The target is an AB hydrolase-1 domain-containing protein from Verrucomicrobiota, and the binder is a 68-residue minibinder.
Target sequence: MSTTYILDGIWGGHDRWEPMRRHIEKTVGPCRIWKYNNSGRVSLETVAAELAAELAARGEAFNLVGYSMGGLVARETMRQSPALPLHRAALLHSPHEGSLVAYLLPSLPACREMRPGSEFLRRLDAYEWLRPTLVTWCASDLMVFPGKSACWKKASHVLQCRVPAHAWPVVSRSIREKVAHFLSES
Starting binder, the first baseline: DDDDDDDALDAFYAAIRALALRKHRRYLREAEDDGDDEDVEAAYADLDAFNDFMDRVEREMEEERRRR

Backbone model:
């Protein structure tokens, strides 16, 4: 039974994920919202190192649910520590190819990492991802801009959401159910 | 040079907000026409969240300029 860790996006309050955490806990297994400095002032490389250390210390198989910036934290965690026993990942509206909005905030290290074509993203793309992964995206996402940046080519399962809202995965019962179903598969 | 860069960033910021408002108005009209009350409520909540996000983006941009 794999513990699931939920990774919020930039500036989120973390506990907004309680409906997802509760649903996964009931239907899949233990689930934690992993609280971290998501201000953008700590680099994603550093955040991922902190998560990798915690997961290594536990030594058990786990799942990751990453939303927006949190999906890049998930990817960087595995790039840094590829031997970690990740079972499945769900990466929700995450800027795998960056977001043009990140150019508005050049002083924030995480935003420099999330620019299209950044060295950070190039290193992530060079890492061979082999774990079953569900991604969600929507076409008119304006925080992940363009929205297809979230349509990650290495995903094994892709869900294009009709609702054109970046934060839709936070509130959608349908997405919660699909994520939990995907994480339950062996 | 900094002033020219700031003008470009301000124009991009304004364009994103204008595009977002137009997108959400179109989506809200479609959801209201279909009578889907939950989609209407979620769309308004998301618009509020987007506006809060962009307000913070603006504050961070202003703070960076003051530090220069």
């Amino acid at each position: 039974m794999s513990t699931t860790y939920i990774l919020d996006g930039i500036w989120g309050g973390h506990d907004r994920w309680e409906p997802m955490r509760r649903h996964i806990e009931k239907t899949v297994g233990p689930c934690r919202i992993w609280k971290y400095n998501n201000s953008g002032r700590v680099s994603l490389e550093t955040v991922a190192a902190e998560l990798a250390a915690e997961l290594a210390a536990r030594g058990e198989a786990f799942n990751l649910v990453g939303y927006s910036m949190g999906g890049l934290v998930a990817r960087e965690t595995m790039r840094q520590s590829p031997a970690l026993p990740l079972h499945r990942a769900a990466l929700l509206h995450s800027p795998h190819e960056g977001s043009l909005v990140a150019y508005l905030l050049p002083s924030l290290p995480a935003c420099r990492e999330m620019r299209p074509g950044s060295e950070f993203l190039r290193r992530l793309d060079a890492y061979e991802w082999l774990r079953p992964t569900l991604v969600t995206w929507c076409a008119s996402d304006l925080m992940v801009f363009p929205g297809k940046s979230a349509c990650w080519k290495k995903a094994s399962h892709v869900l294009q959401c009709r609702v054109p809202a970046h934060a839709w995965p936070v509130v959608s019962r349908s997405i919660r159910e699909k994520v939990a179903h995907f994480l339950s598969e062996s | 040079d900094d002033d020219d860069d700031d003008d470009a960033l301000d124009a991009f910021y304004a364009a994103i907000r204008a595009l977002a408002l137009r997108k959400h108005r179109r989506y809200l009209r479609e959801a209201e026409d279909d009578g889907d009350d939950e989609d209407v409520e979620a769309a308004y909540a998301d618009l509020d969240a987007f506006n809060d996000f962009m307000d913070r983006v603006e504050r961070e941009m202003e703070e960076e300029r003051r530090r220069r």
The structures here are computed, and "stronger" or "weaker" reflects predicted interface quality, not a measured affinity.

The first variant carries R56G. In the baseline, binder R56 sits on helix 2 and lies against the target's W11. In the R56G variant, the predicted bond with the target is far weaker than in the baseline, which stays as it is. G56 has no steady contact with the target. K23 on helix 1 also loses its hydrogen bonds to the backbone of the target's S140 and P164, and M61 lets go of the target's L104. Glycine has no side chain, so the likely reason is that nothing is left to cover W11.

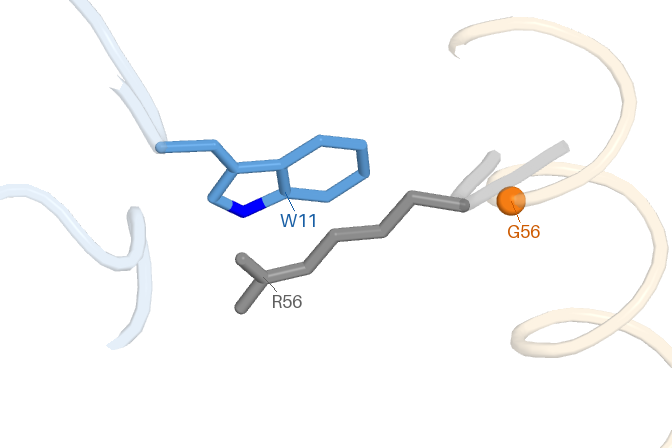
R56G beside the target's W11, with the old side chain in gray, the new one in orange and the target's residues in blue. Each close-up shows one of several predicted models, with close polar atoms joined by dashes; the text goes by what most predictions agree on, which may be fewer bonds.

The next variant carries F12R. Binder F12, on helix 1, rests among the target's L100, L104 and F145. The predicted effect of F12R on binding is unfavorable, and the baseline is kept. R12 still lies along L104 but no longer meets L100 or F145. Nearby, I16 trades F145 for L104, and K23 gives up its hold on S140. A charged side chain probably suits this greasy patch poorly.

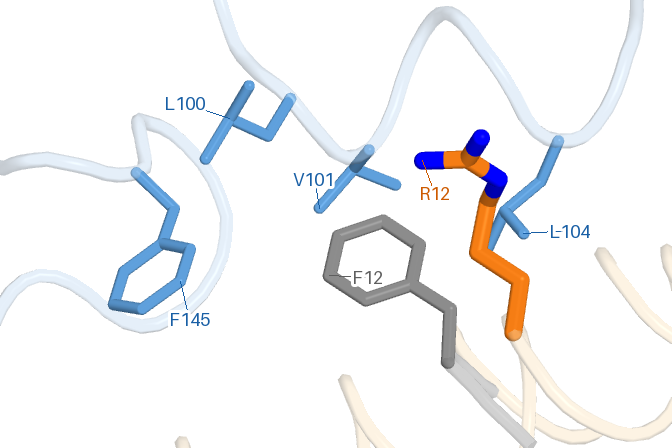
F12R near the target's L100, V101, L104 and F145.

Four edits come together next: L9F/Y13F/E60M/E64L. On helix 1, binder L9 and Y13 both touch the target's L104. On helix 2, E60 forms a salt bridge with the target's R41 and lies on L105, while E64 rests on P106 and S107. Introduced into the binder, the four edits give a predicted affinity that is badly compromised, so none is carried forward. The model cannot place this variant reliably, so its new contacts cannot be read. Losing the negative charge that faces R41 may contribute, but the edits are not separated here.

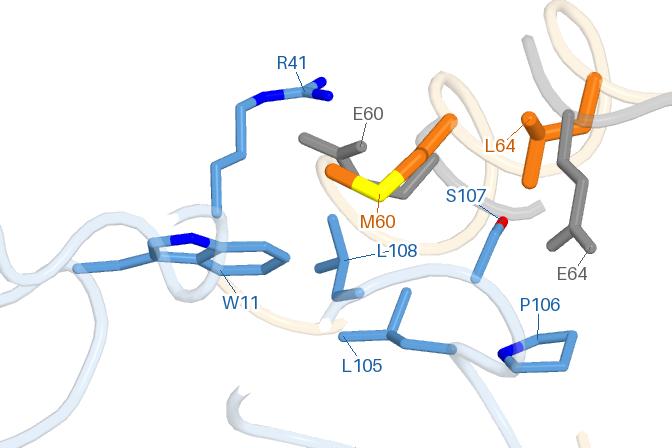
E60M and E64L near the target's W11, R41, L105, P106, S107 and L108.

E64D tests position 64 alone. The baseline's E64 lies over the target's P106 and S107, near the end of helix 2. Under E64D, the predicted affinity of this binder hardly moves, and the baseline stays. D64 exchanges the packing for a hydrogen bond to S107. The two acids carry the same charge and differ by little in length, which probably explains the even result.

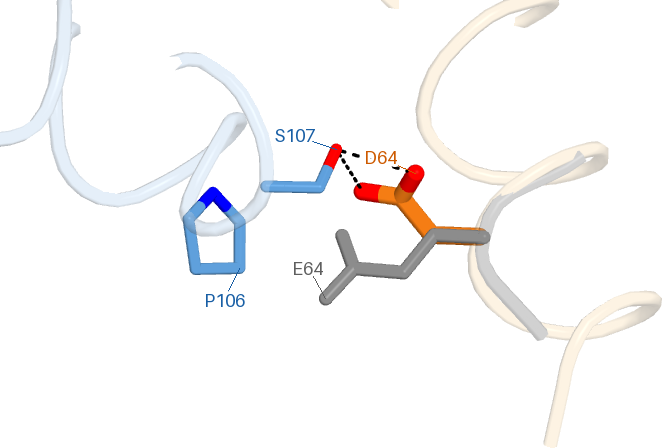
E64D near the target's P106 and S107.

H24V changes a helix 1 residue of the binder that has no steady contact with the target. The predicted binding call for H24V is a loss, and the edit is dropped. V24 makes no steady contact either. A salt bridge appears between binder D36 and the target's R162, yet I16 loses F145, Y27 loses V163 and M61 loses L104. The contacts do not show why a change at position 24 should disturb these neighbors.

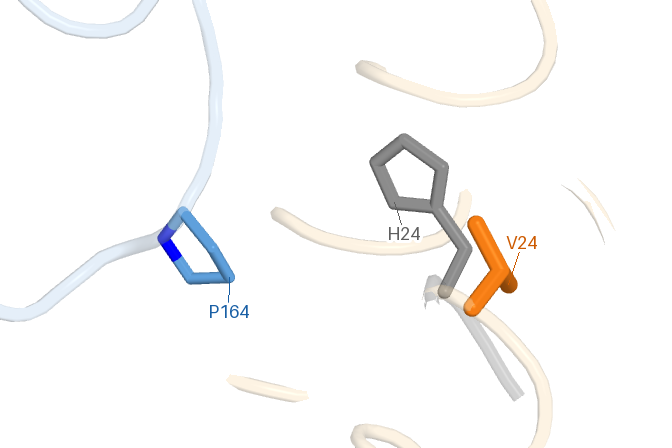
H24V, with the target's P164 the nearest residue drawn.

The next variant combines L19I/K23E/F50S/E60Q. Binder L19 grazes the target's L142. K23 hydrogen-bonds to the backbone of S140 and P164, and lies against S140 and L142. F50 covers L142 and M143, and E60 pairs with R41 while resting on L105. With these edits in place, predicted binding is far weaker than for the baseline, which remains. No reliable pose emerges, so no contact can be traced. Two charges are altered and an aromatic ring is lost, any of which could hurt, but the variant cannot say which matters most.

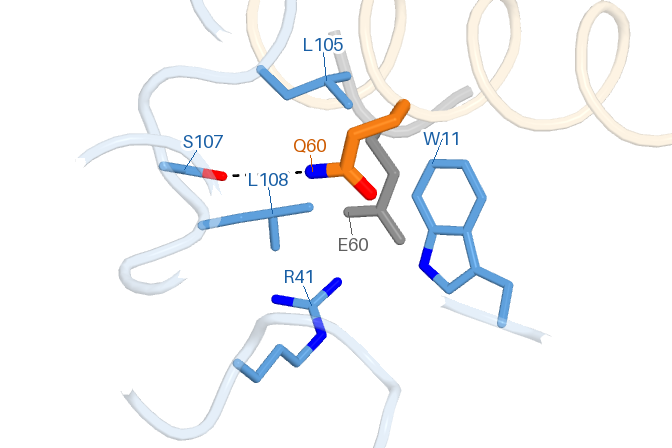
E60Q near the target's W11, R41, L105, S107 and L108.

Now come E30A/D46F/F50Y/E64Y. Binder E30, on helix 1, has no steady contact. On helix 2, D46 touches the target's A165, F50 lies on L142 and M143, and E64 on P106 and S107. In the E30A/D46F/F50Y/E64Y variant, the predicted bond with the target is stronger than in the baseline, and all four edits go into the new baseline. F46 now reaches V163, A165, W168 and V171, while Y50 and Y64 keep the contacts of the residues they replace. This comes despite the loss of K23's hydrogen bonds to the backbone of S140 and P164, and of the salt bridge from E63 to R41. The wider greasy contact of F46 is the clearest change, though the gain belongs to the group.

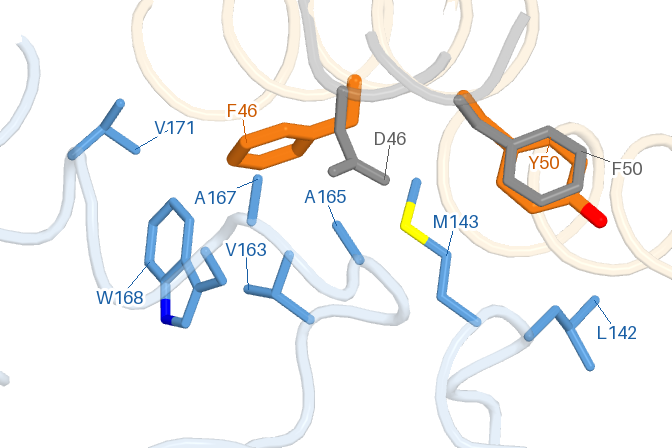
D46F and F50Y near the target's L142, M143, V163, A165, A167, W168 and V171.

On this new baseline, the next variant carries A20L/K23Y/A42V/R56Y. Binder A20 grazes the target's L142 and K23 rests on S140, both from helix 1. On helix 2, A42 brushes W168 and R56 covers W11. The predicted effect of these edits on binding is strongly unfavorable, and the baseline holds. The variant has no dependable pose, so its contacts stay unknown. All four new side chains are uncharged, and three are larger than those they replace; crowding is one possible cause.

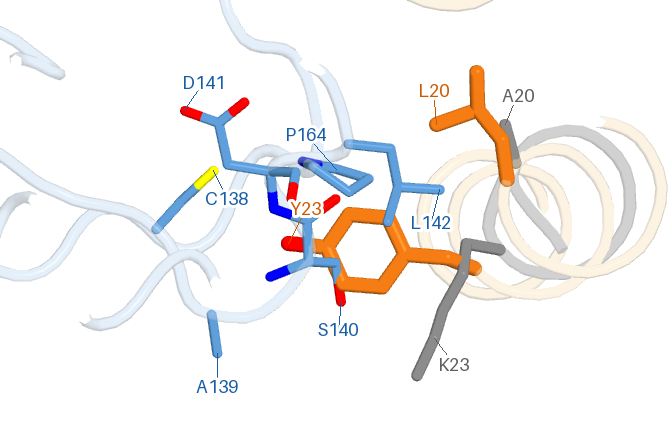
K23Y and A20L laid onto the earlier design's pose, near the target's C138, A139, S140, D141, L142 and P164.

F46M/V57W/E60V/Y64L alters four helix 2 positions of the binder. F46 covers the target's V163, A165, W168 and V171, and V57 sits against W11, L104 and L105. E60 pairs with R41 and touches W11 and L105, and Y64 lies on P106 and S107. Introduced together, these edits give a predicted affinity that is severely compromised, and none is kept. Again the pose is too uncertain to read. Two aromatic rings and the charge facing R41 disappear at once, a plausible but unseparated set of causes.

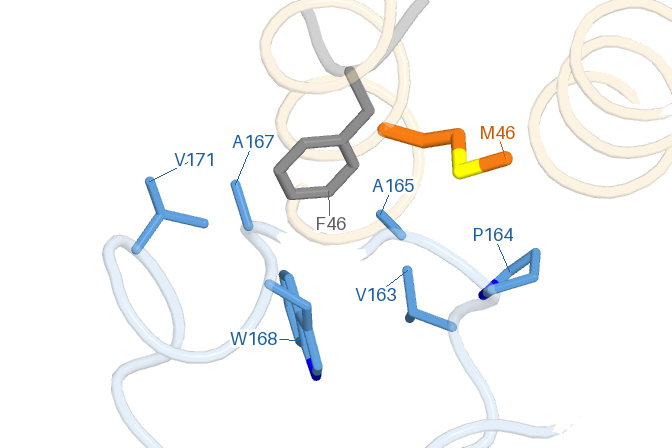
F46M near the target's V163, P164, A165, A167, W168 and V171.

The next variant is D5E/Y27F/F46E/F53E. Binder D5 has no steady contact. Y27 lies on the target's V163 and P164, F46 on V163, A165, W168 and V171, and F53 on W11, V101 and M143. Under these edits, the predicted affinity of this binder moves sharply downward, so the baseline is unchanged. E5 remains free of the target, and F27 keeps both of Y27's contacts. E46 holds only A165 by packing, though it hydrogen-bonds to the backbone of H166 and A167, and E53 merely skims its surroundings. Placing two acids where greasy rings sat is the likely problem.

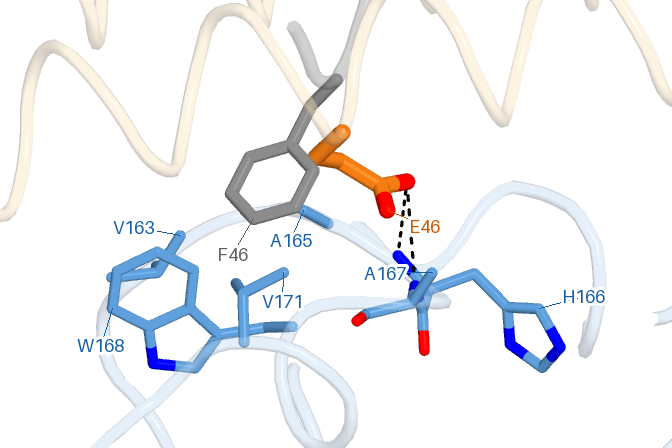
F46E near the target's V163, A165, H166, A167, W168 and V171.

A15E follows. Binder A15 is on helix 1 and has no steady contact with the target. The predicted binding call for A15E is a loss, and A15 stays. E15 does not reach the target either; the only change seen is binder R67 coming close to the target's R41, two like charges. That may cost something, but the contacts do not explain how position 15 would cause it.

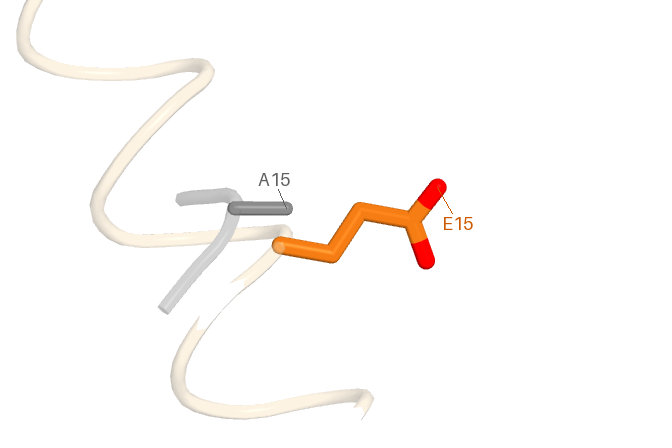
A15E, where no target residue is close enough to be drawn.

F12L/A20V/Y50L/F53L edits four positions facing the target. Binder F12 rests on L100, L104 and F145, A20 grazes L142, Y50 lies on L142 and M143, and F53 on W11, V101 and M143. With these edits in place, predicted binding is far weaker than for the baseline, which stays. L12 keeps only L104, L50 only L142, and L53 holds M143 and adds H166. V20 gains L142 and F145, but V57 loses L104 and L105. Swapping three aromatic rings for smaller leucines probably leaves the surface less well covered.

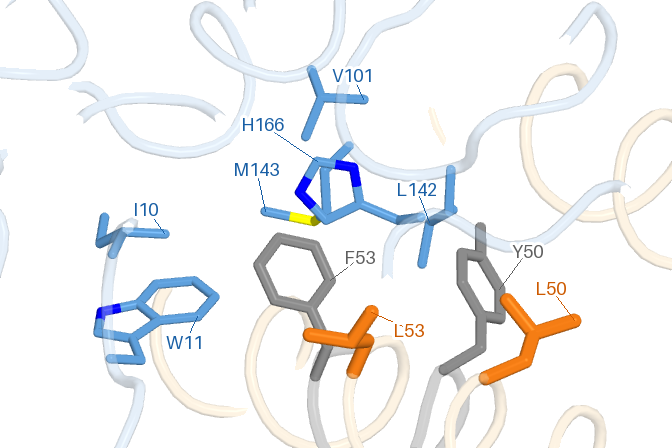
F53L and Y50L near the target's I10, W11, V101, L142, M143 and H166.

K23A isolates position 23 on helix 1, where the baseline's lysine rests on the target's S140. In the K23A variant, the predicted bond with the target is about as strong as in the baseline, and the edit is not adopted. A23 has no steady contact. The lysine's contact with S140 therefore seems to add little here.

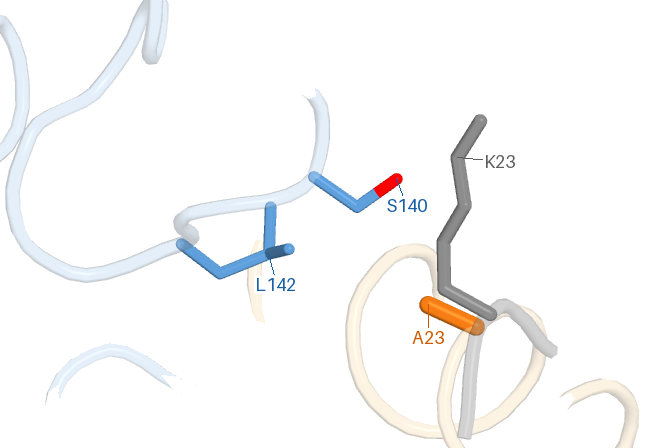
K23A near the target's S140 and L142.

L47Y edits a helix 2 residue of the binder that has no steady contact with the target. The predicted effect of L47Y on binding is favorable, and Y47 joins the baseline. The new tyrosine does not touch the target steadily either, and E60 even loses its contact with W11. The contacts do not explain this gain; an effect within the binder itself is possible but not shown.

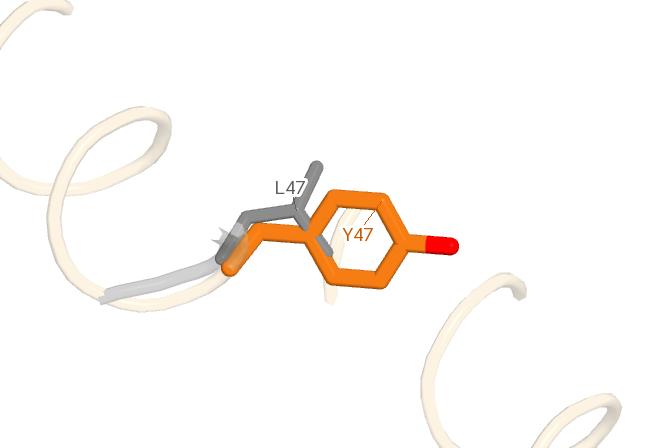
L47Y, where no target residue is close enough to be drawn.

A20G comes next, at the helix 1 position where the binder's alanine grazes the target's L142. Introduced into the binder, A20G gives a predicted affinity that is compromised, so A20 is retained. G20 still only grazes L142. Elsewhere, L9 loses Y103, F46 loses A167 and Y50 loses M143. Glycine makes a helix more flexible, which may loosen these neighbors.

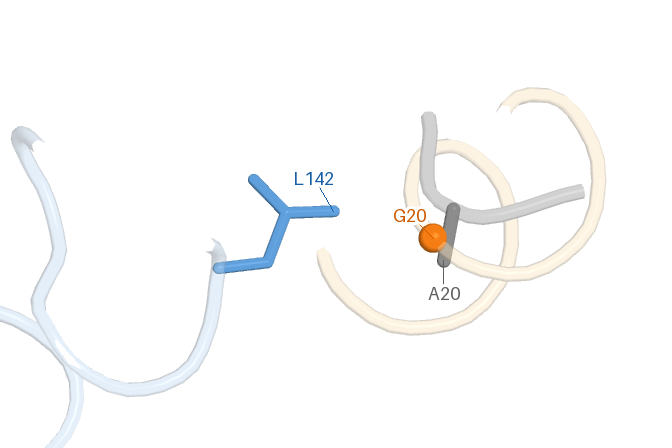
A20G near the target's L142.

A14N changes another helix 1 residue of the binder that makes no steady contact. Under A14N, the predicted affinity of this binder stays about where it was, and the baseline is kept. N14 also stays clear of the target. A small polar side chain away from the interface would be expected to matter little.

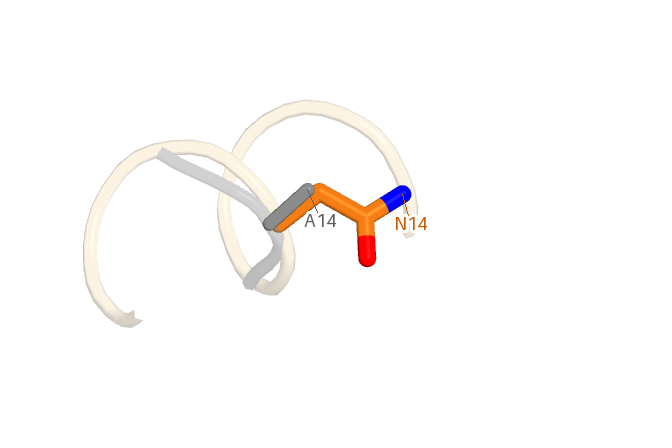
A14N, where no target residue is close enough to be drawn.

F12L now stands alone. The baseline's F12 lies against the target's L100, L104 and F145. The predicted binding call for F12L is a loss, and the phenylalanine stays. L12 touches Y103 and L104 but misses L100 and F145. I16 gains V101 and L104, while L9 loses Y103, L19 loses L142 and K23 loses its hydrogen bond to S140. Leucine is greasy too, so the ring's greater size and reach are probably what is missed.

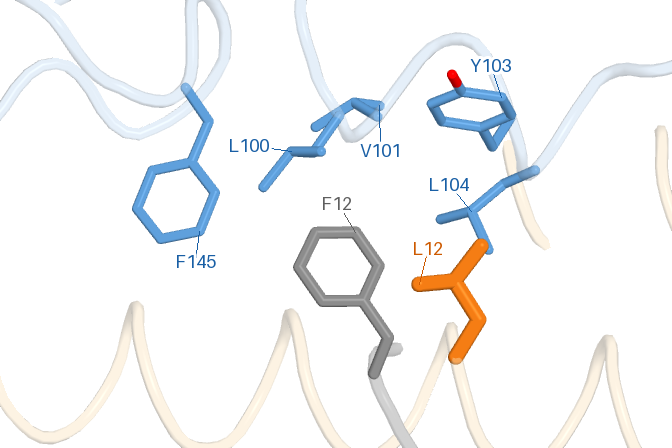
F12L near the target's L100, V101, Y103, L104 and F145.

F46N replaces the helix 2 phenylalanine that covers the target's V163, A165, A167, W168 and V171. With F46N in place, predicted binding is weaker than for the baseline, and F46 remains. N46 keeps A165 and hydrogen-bonds to the backbone of P164. Binder D39 gains a salt bridge with R162, but L9 loses Y103 and K23 loses S140. One small polar side chain probably cannot replace the greasy cover of the ring.

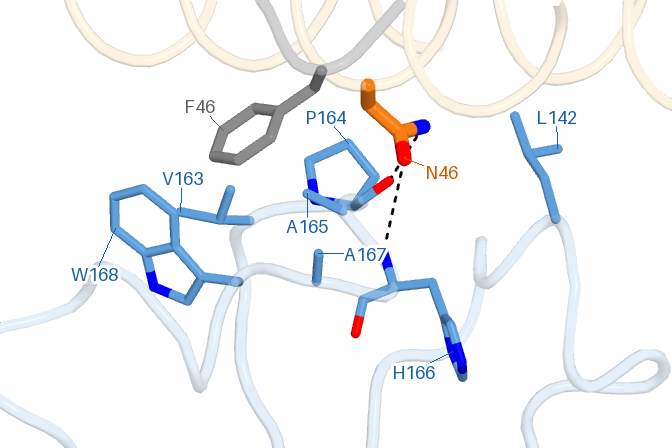
F46N near the target's L142, V163, P164, A165, H166, A167 and W168.

The best design overall is therefore the start plus E30A/D46F/F50Y/E64Y and L47Y, with predicted binding far stronger than at the outset.
Final binder: DDDDDDDALDAFYAAIRALALRKHRRYLRAAEDDGDDEDVEAAYAFYDAYNDFMDRVEREMEEYRRRR

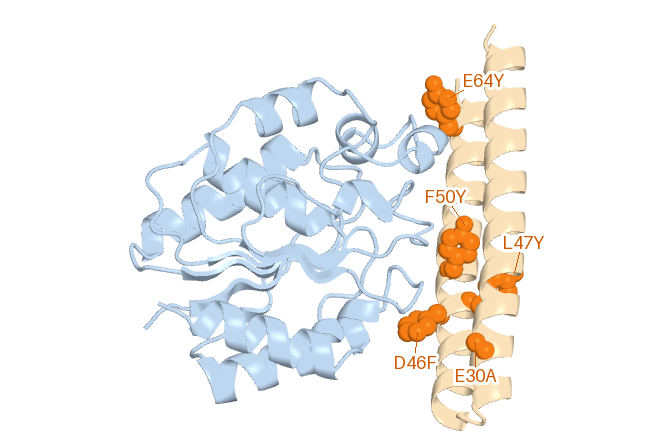
The whole final complex, with the target in pale blue, the binder in pale orange and the side chains that differ from the start as orange spheres.

For this target, the predictions favor a binder that lays greasy and aromatic side chains over a largely greasy surface. Position 12 wants phenylalanine: arginine and leucine each weaken the prediction when tried alone. Position 46 also favors phenylalanine, set against V163, A165, A167, W168 and V171. Asparagine alone is worse there, and methionine and glutamate appear only in groups that fail.

Rings at 50 and 53 cover L142, M143, W11 and V101, and the variants that remove them do badly, though always alongside other edits. Position 56 needs a side chain over W11, since glycine alone is very costly; arginine serves, and tyrosine is tested only in a failing group. An acid at 60 pairs with R41, and every variant without it fails, again never in isolation. Position 64 tolerates either acid, and tyrosine there belongs to a successful group.

The lysine at 23 looks dispensable, since alanine does about as well. Position 20 favors alanine over glycine, while larger residues there are tried only in failing groups. What to avoid is polar or charged side chains against the greasy patches, and the assumption that residues away from the target are neutral: A15E and H24V hurt, A14N does not matter, and L47Y helps without a contact to explain it.